Ranking mutations in a minibinder against a response regulator

The target, a response regulator from Alphaproteobacteria: MARVLVVEDDEAVRDYVSRVLTMHGHSILLAHDGAEAVEQMNAHHFDLLISDIAMPVMDGISLALKVRASRPHVPIILMTGYANERQRAHNLSLLIEGLITKPFTMEQLLSEVGNALKASRERQAKKGDDDGDLMPQSSESQDGMVSSASNSSSD

The starting design, an 87-residue minibinder: SRPLTEEDKRLIEIVIEIQKKKFPNLSDEAVRFLRKELVILLQEETDEGFGFEEFRKFFKDKEEADEFVDLLKYIVEYVLRVKRFSQ

A model of the two together, with the target as the first chain:
Amino acid sequence: MARVLVVEDDEAVRDYVSRVLTMHGHSILLAHDGAEAVEQMNAHHFDLLISDIAMPVMDGISLALKVRASRPHVPIILMTGYANERQRAHNLSLLIEGLITKPFTMEQLLSEVGNALKASRERQAKKGDDDGDLMPQSSESQDGMVSSASNSSSD
Amino acid sequence: SRPLTEEDKRLIEIVIEIQKKKFPNLSDEAVRFLRKELVILLQEETDEGFGFEEFRKFFKDKEEADEFVDLLKYIVEYVLRVKRFSQ
């Protein structure tokens, strides 16, 4: 169970990712560009960022850098459809936990999400878990409901 | 020059960490120089005058120096994009 910020300008892709992750027990924050993603970051806690690289307003690499700077323990997965974007993400491997090539299957998405969350939990376990480094990975009951209320993008 | 925000300070450390991971033999002197250049970068919000070519003196191997400088130029571009958008 994780709260996932999904940043994607293509509504069909954004809805697909939201549906798959909701079916797998995650809660979703949605943004269609980097500016909206920053608004969501400022308003809500989240455990994982999934972002397209090629986006209007703020590209996914710039967003990943901003998230790494403001939320250092939040894992980042980037989505790409272009070979040169893959090479750029590889050069910045310290920023991201995973890279998903579009088009992708449900299994690929779930695998990358699971791997990223596992890696994040392992890093937290090594640090000895104190309040000085991290925002708590909270249950939804402590934070109340996320604004995306998991059913907003379905019917 | 304006004081650095906490975001700025973290951006500096991220850039240093990326370069140290890729270039594990980076000297302490090179790291100090990088930090000074990044402070100026973030205070002035431009890479005009950034000493990219000055880093070559810290490497014996030309190809390693080229790789370092290329990666640094790449990262600096995105750091500046973060700052311009945040204004």

The site combines helical target residues, including I61, S62, L65, K66, A69, R88 and L94, with loop residues such as V57, M58, D59 and L92. The binder meets this mix of hydrophobic and polar groups with its helices 1 and 4. Every structure here, and every gain, loss or tie, is computed rather than measured. Each step mutates the incumbent, the best design so far, and is compared with it; mutations are always in the binder.

1. What do L71Y and F85N, both in helix 4, do to the starting design? Result: It ranks far worse, and both are dropped. Binder F85 lies against target V57 and M58, while binder L71 only grazes target N91. The variant cannot be placed reliably. Losing a ring from a hydrophobic patch is a plausible cause, but the bulkier tyrosine may also contribute.

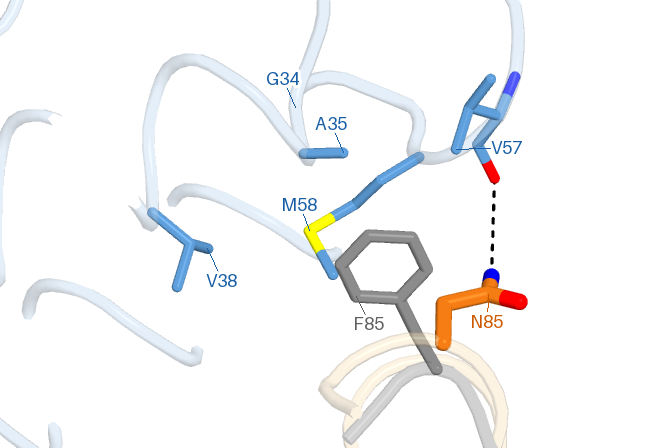
F85N near target A35, V57 and M58, with the old side chain gray, the new one orange and target residues blue. Here and below, any dashes link polar atoms that lie close in one sampled model; the text goes by what most predictions agree on, which may be fewer bonds.

2. How does R81V, in helix 4, fare? Result: It is computed to be favorable and joins the incumbent. A salt bridge to target D59 gives way to packing against target M58 and S62. A compact hydrophobic group may gain more beside methionine than a flexible arginine gains from its charge pair.

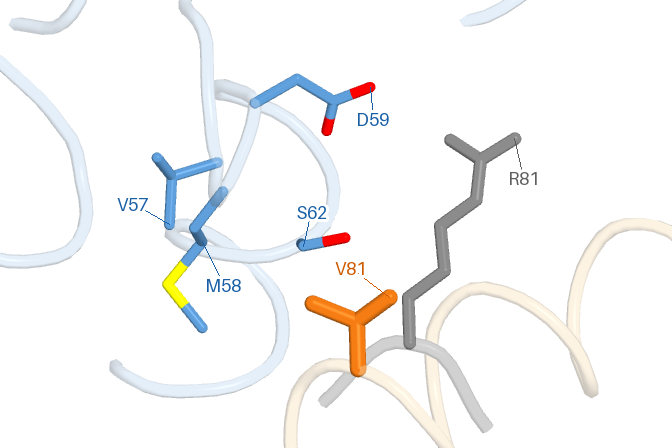
R81V beside target M58, D59 and S62.

3. What follows from L11A in helix 1? Result: It is expected to hurt badly, so leucine stays. Leucine rests against target A69, which alanine scarcely reaches. Binder K21 also loses target L94, although binder S86 gains a hydrogen bond to target K66. The larger side chain probably fills space between the helices.

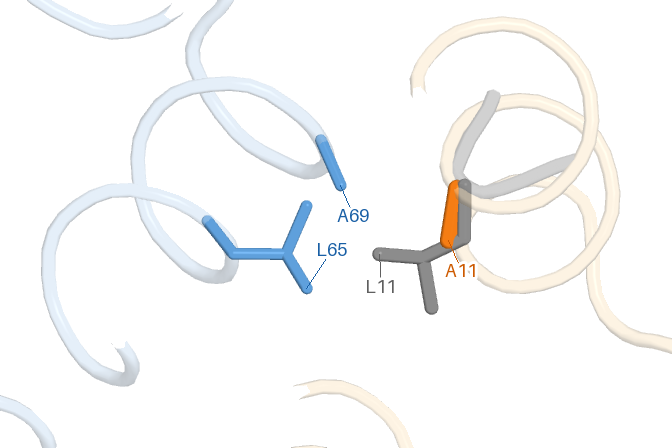
L11A with target L65 and A69.

4. Does E7S, in helix 1, help or hurt? Result: The variant ranks far worse and is set aside. Glutamate lies along target K66 and A69 and forms a salt bridge with the lysine. Serine only brushes target A69 and S70, suggesting that charge, reach or both matter.

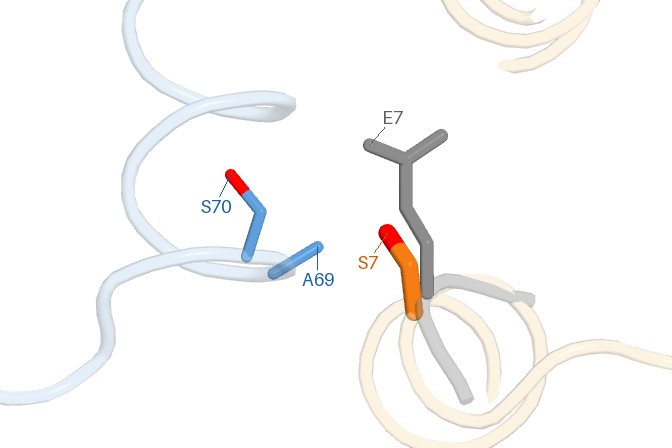
E7S near target A69 and S70, with the old binder laid onto the new pose.

5. What about E7R with E17R, both in helix 1? Result: The pair is computed to be strongly unfavorable, and the incumbent stands. No trustworthy arrangement emerges. Arginine at binder position 7 would replace attraction to target K66 with likely repulsion. Binder E17 hardly meets target L94, but its mutation could still share the blame.

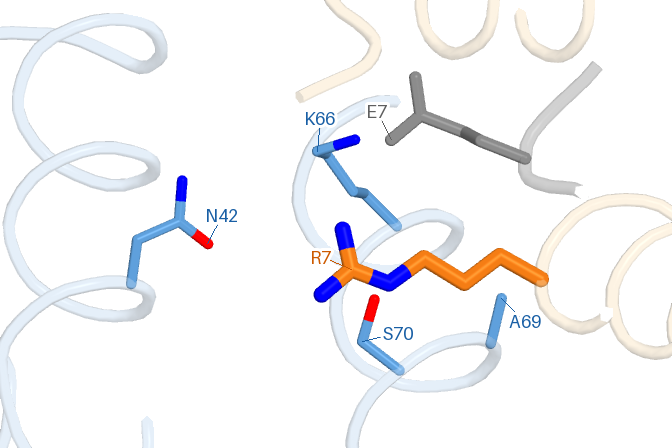
E7R with target K66, A69 and S70.

6. How do R10A in helix 1 and F85Y in helix 4 compare? Result: They rank about level with the incumbent and are not kept. Alanine still touches target A69, without arginine's hydrogen bond to its backbone. Tyrosine still covers target V57 and M58, though contacts with target A35 and K66 lapse, as do those with target L94 and R88 elsewhere. Keeping an aromatic ring may cushion these losses.

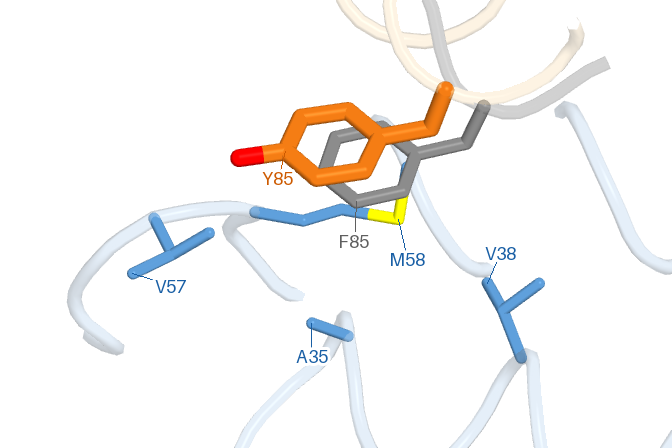
F85Y beside target A35, V57 and M58.

7. What does E7D do in helix 1? Result: It ranks worse, so glutamate remains. Aspartate sits against target S70 and makes no salt bridge to target K66, while binder V82 loses target L65. Because the charge is unchanged, glutamate's extra length appears to matter.

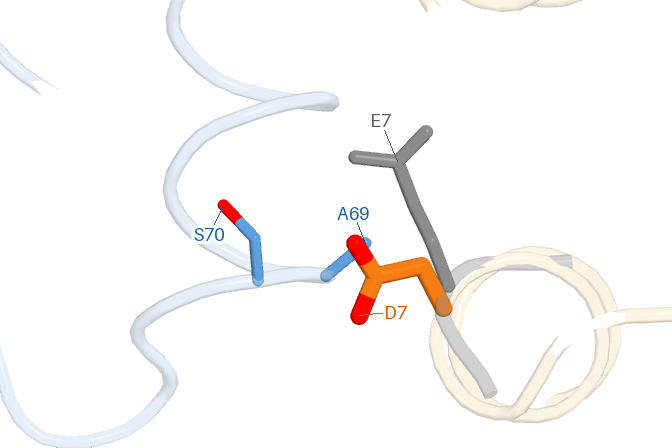
E7D near target A69 and S70, with the old binder laid onto the new pose.

8. Where do K21V in helix 1 and F85W in helix 4 leave the design? Result: They are expected to hurt greatly and are discarded. The original lysine leans on target L94, and the phenylalanine on target A35, V57 and M58. The variant's placement is uncertain; valine may be too short, tryptophan too large, or both.

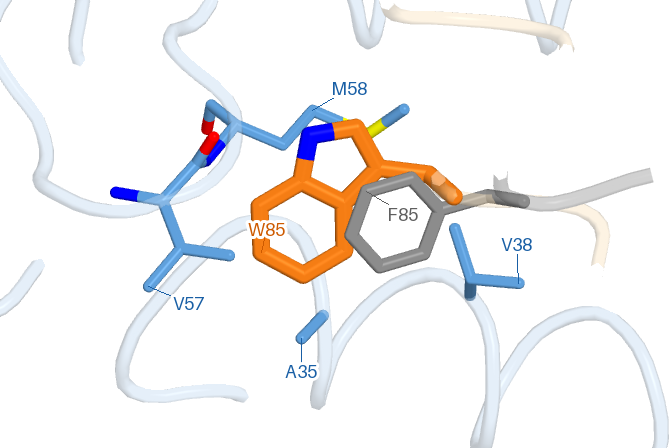
F85W with target A35, V57 and M58, the variant laid onto the earlier pose.

9. What comes of R10M in helix 1 with Y78T in helix 4? Result: The pair ranks better and is carried forward. Methionine gives up the hydrogen bond to the target A69 backbone but touches target A69 and P72. Threonine keeps tyrosine's contacts with target I61, S62 and L65 while losing its hydrogen bond to target R88. Binder Y74 now reaches target I61, perhaps because its smaller neighbor leaves room.

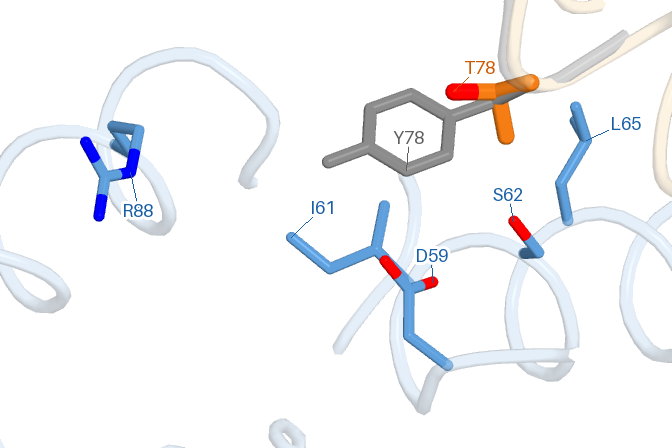
Y78T among target I61, S62, L65 and R88.

10. Do K22E in helix 1 and E44N in helix 2 change the ranking? Result: They are computed to be roughly neutral, and neither is adopted. Binder position 22 trades a hydrogen bond with target N91 for simple contact with it. Binder position 44 has no consistent target partner before or after.

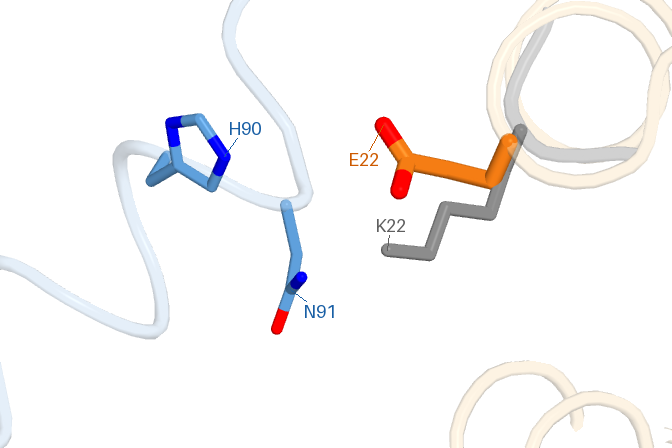
K22E beside target H90 and N91.

11. How about L11K in helix 1 with I75R in helix 4? Result: This variant ranks far worse and is rejected. Leucine meets target L65 and A69, and isoleucine meets target L92. The new complex cannot be modelled with confidence, but burying charges against these nonpolar residues is probably costly.

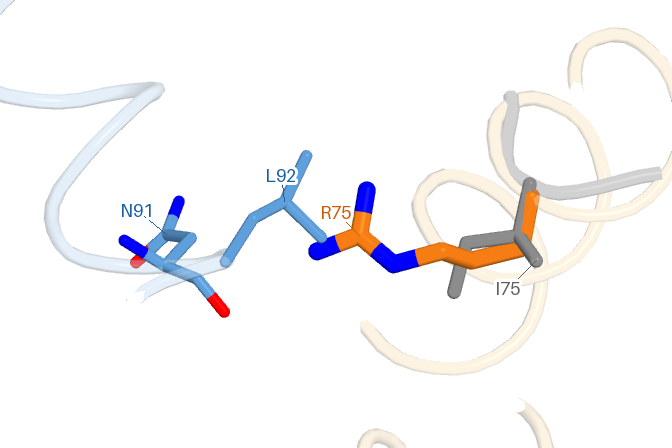
I75R near target N91 and L92, the variant laid onto the earlier pose.

12. What happens with the reversal M10R in helix 1? Result: The design ranks about the same, and methionine stays. Arginine keeps target A69 and P72 and restores the backbone hydrogen bond. Binder E7 and S86 also gain contacts, to no clear benefit. The tie suggests that Y78T supplies most of the gain in step 9.

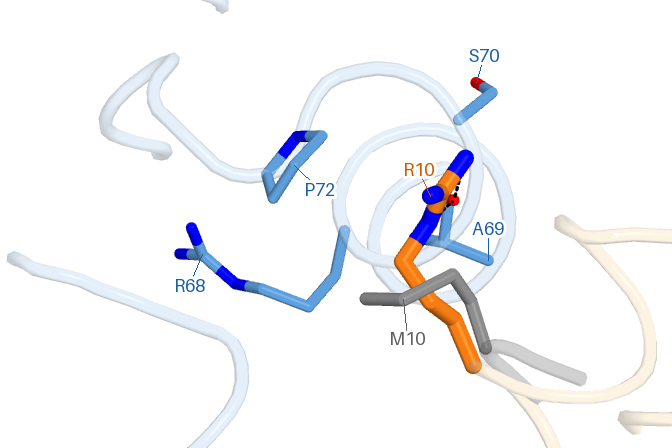
M10R with target R68, A69 and P72.

13. What is the effect of I18S in helix 1 with T78R in helix 4? Result: Together they are expected to help, and both enter the incumbent. Serine largely withdraws from target L92 and L94. Arginine keeps target I61 and S62, leaves target L65 and forms a salt bridge with target D59. Elsewhere, binder D70 pairs with target R88, and binder K22 and L71 settle against target N91, while binder I14 and V82 lose target L65. The new charge pairs may outweigh the lost packing, though neither mutation is tested alone.

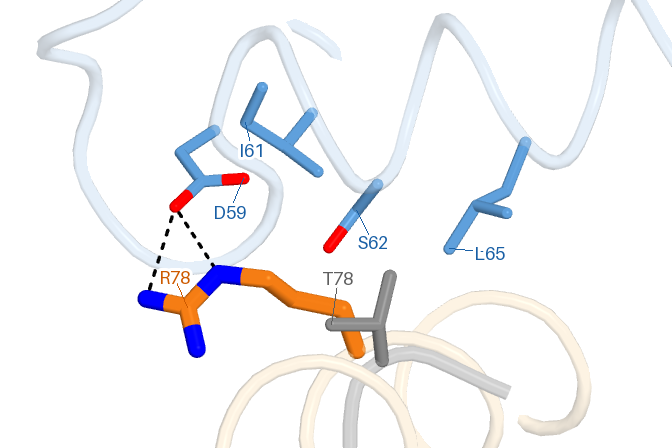
T78R among target D59, I61, S62 and L65.

14. How does M10F, in helix 1, fare? Result: It is computed to be unfavorable and is not kept. Phenylalanine retains methionine's contact with target A69 and adds target R68, so the contacts do not explain the decline.

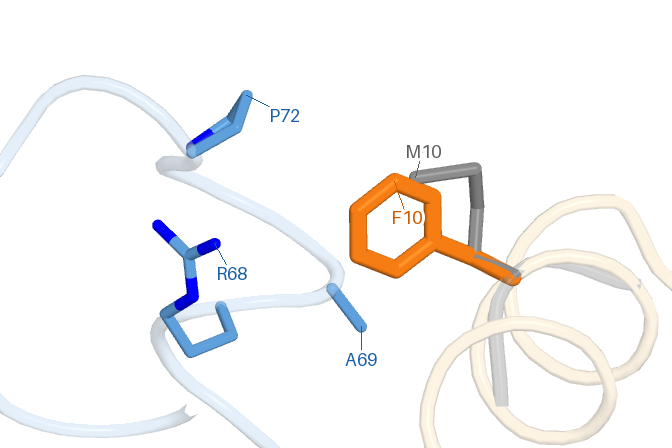
M10F near target R68, A69 and P72, with the old binder laid onto the new pose.

15. What do V79E and V82R do in helix 4? Result: They rank far worse, leaving the incumbent in place. Binder V79 skims target L65, and binder V82 nestles against target S62 and K66. Without a dependable model of the variant, one can only infer that an acid near leucine, or arginine beside lysine, fits poorly.

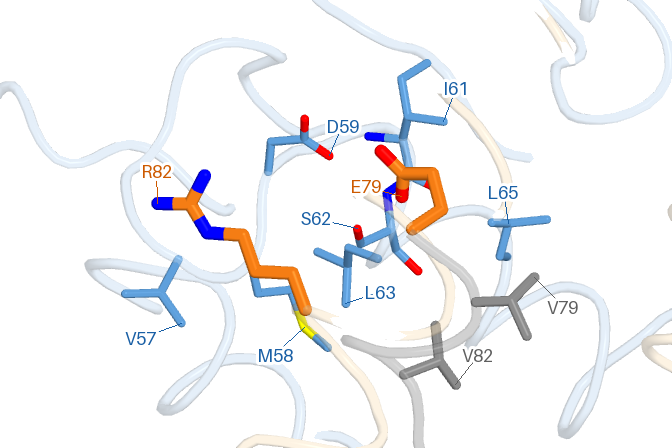
V82R and V79E near target M58, S62 and L65, the variant laid onto the earlier pose.

16. Do L71H and R78M, both in helix 4, help or hurt? Result: They are expected to hurt severely and are dropped. Leucine contacts target N91 and L92, and arginine pairs with target D59. The variant's contacts are uncertain, but methionine cannot form that salt bridge, and histidine may suit the target leucine less well.

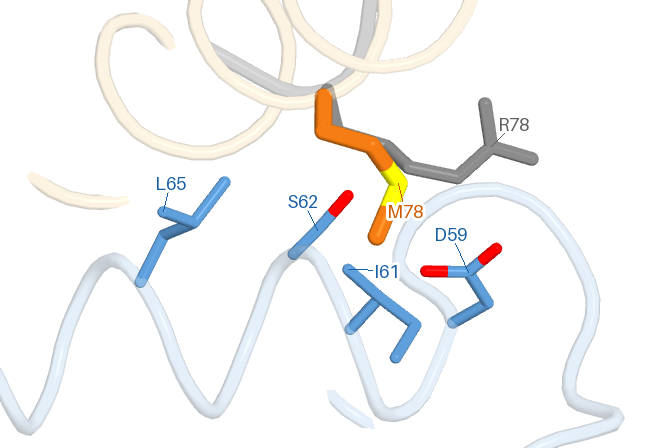
R78M with target D59, I61 and S62, the variant laid onto the earlier pose.

The best design is the incumbent from step 13, which differs from the start by R10M, I18S, Y78R and R81V. It ranks far better than the start, and its interface is predicted with confidence.

Its sequence: SRPLTEEDKMLIEIVIESQKKKFPNLSDEAVRFLRKELVILLQEETDEGFGFEEFRKFFKDKEEADEFVDLLKYIVERVLVVKRFSQ

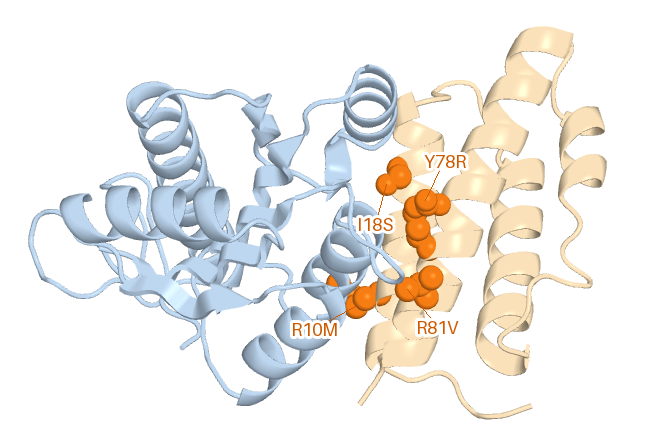
The final complex, with the target pale blue, the binder pale orange and side chains that differ from the start as orange spheres.

What does this target want from a binder? The predictions favor hydrophobic packing flanked by matched charges. On binder helix 1, they favor a glutamate at position 7, long enough to reach target K66, and a leucine at 11 against target L65 and A69. Binder I14 adds packing against target R68 and A69, while binder K21 and K22 form hydrogen bonds to target S93 and N91, respectively. Binder position 10 accepts methionine or arginine about equally.

On binder helix 4, the predictions favor valine at 81 beside target M58 and S62, and phenylalanine, or perhaps tyrosine, at 85 over target V57 and M58. In the best model, binder L71 and Y74 cover target L92, binder V82 meets target S62 and K66, and binder R78 and D70 pair with target D59 and R88, respectively.

The clearest things to avoid are shorter side chains at binder positions 7 and 11, and phenylalanine at 10. With less certainty, because these mutations come in pairs, the predictions also disfavor reversing the charge at 7, placing charges at 11, 75, 79 or 82, using asparagine or tryptophan at 85, and combining histidine at 71 with methionine at 78.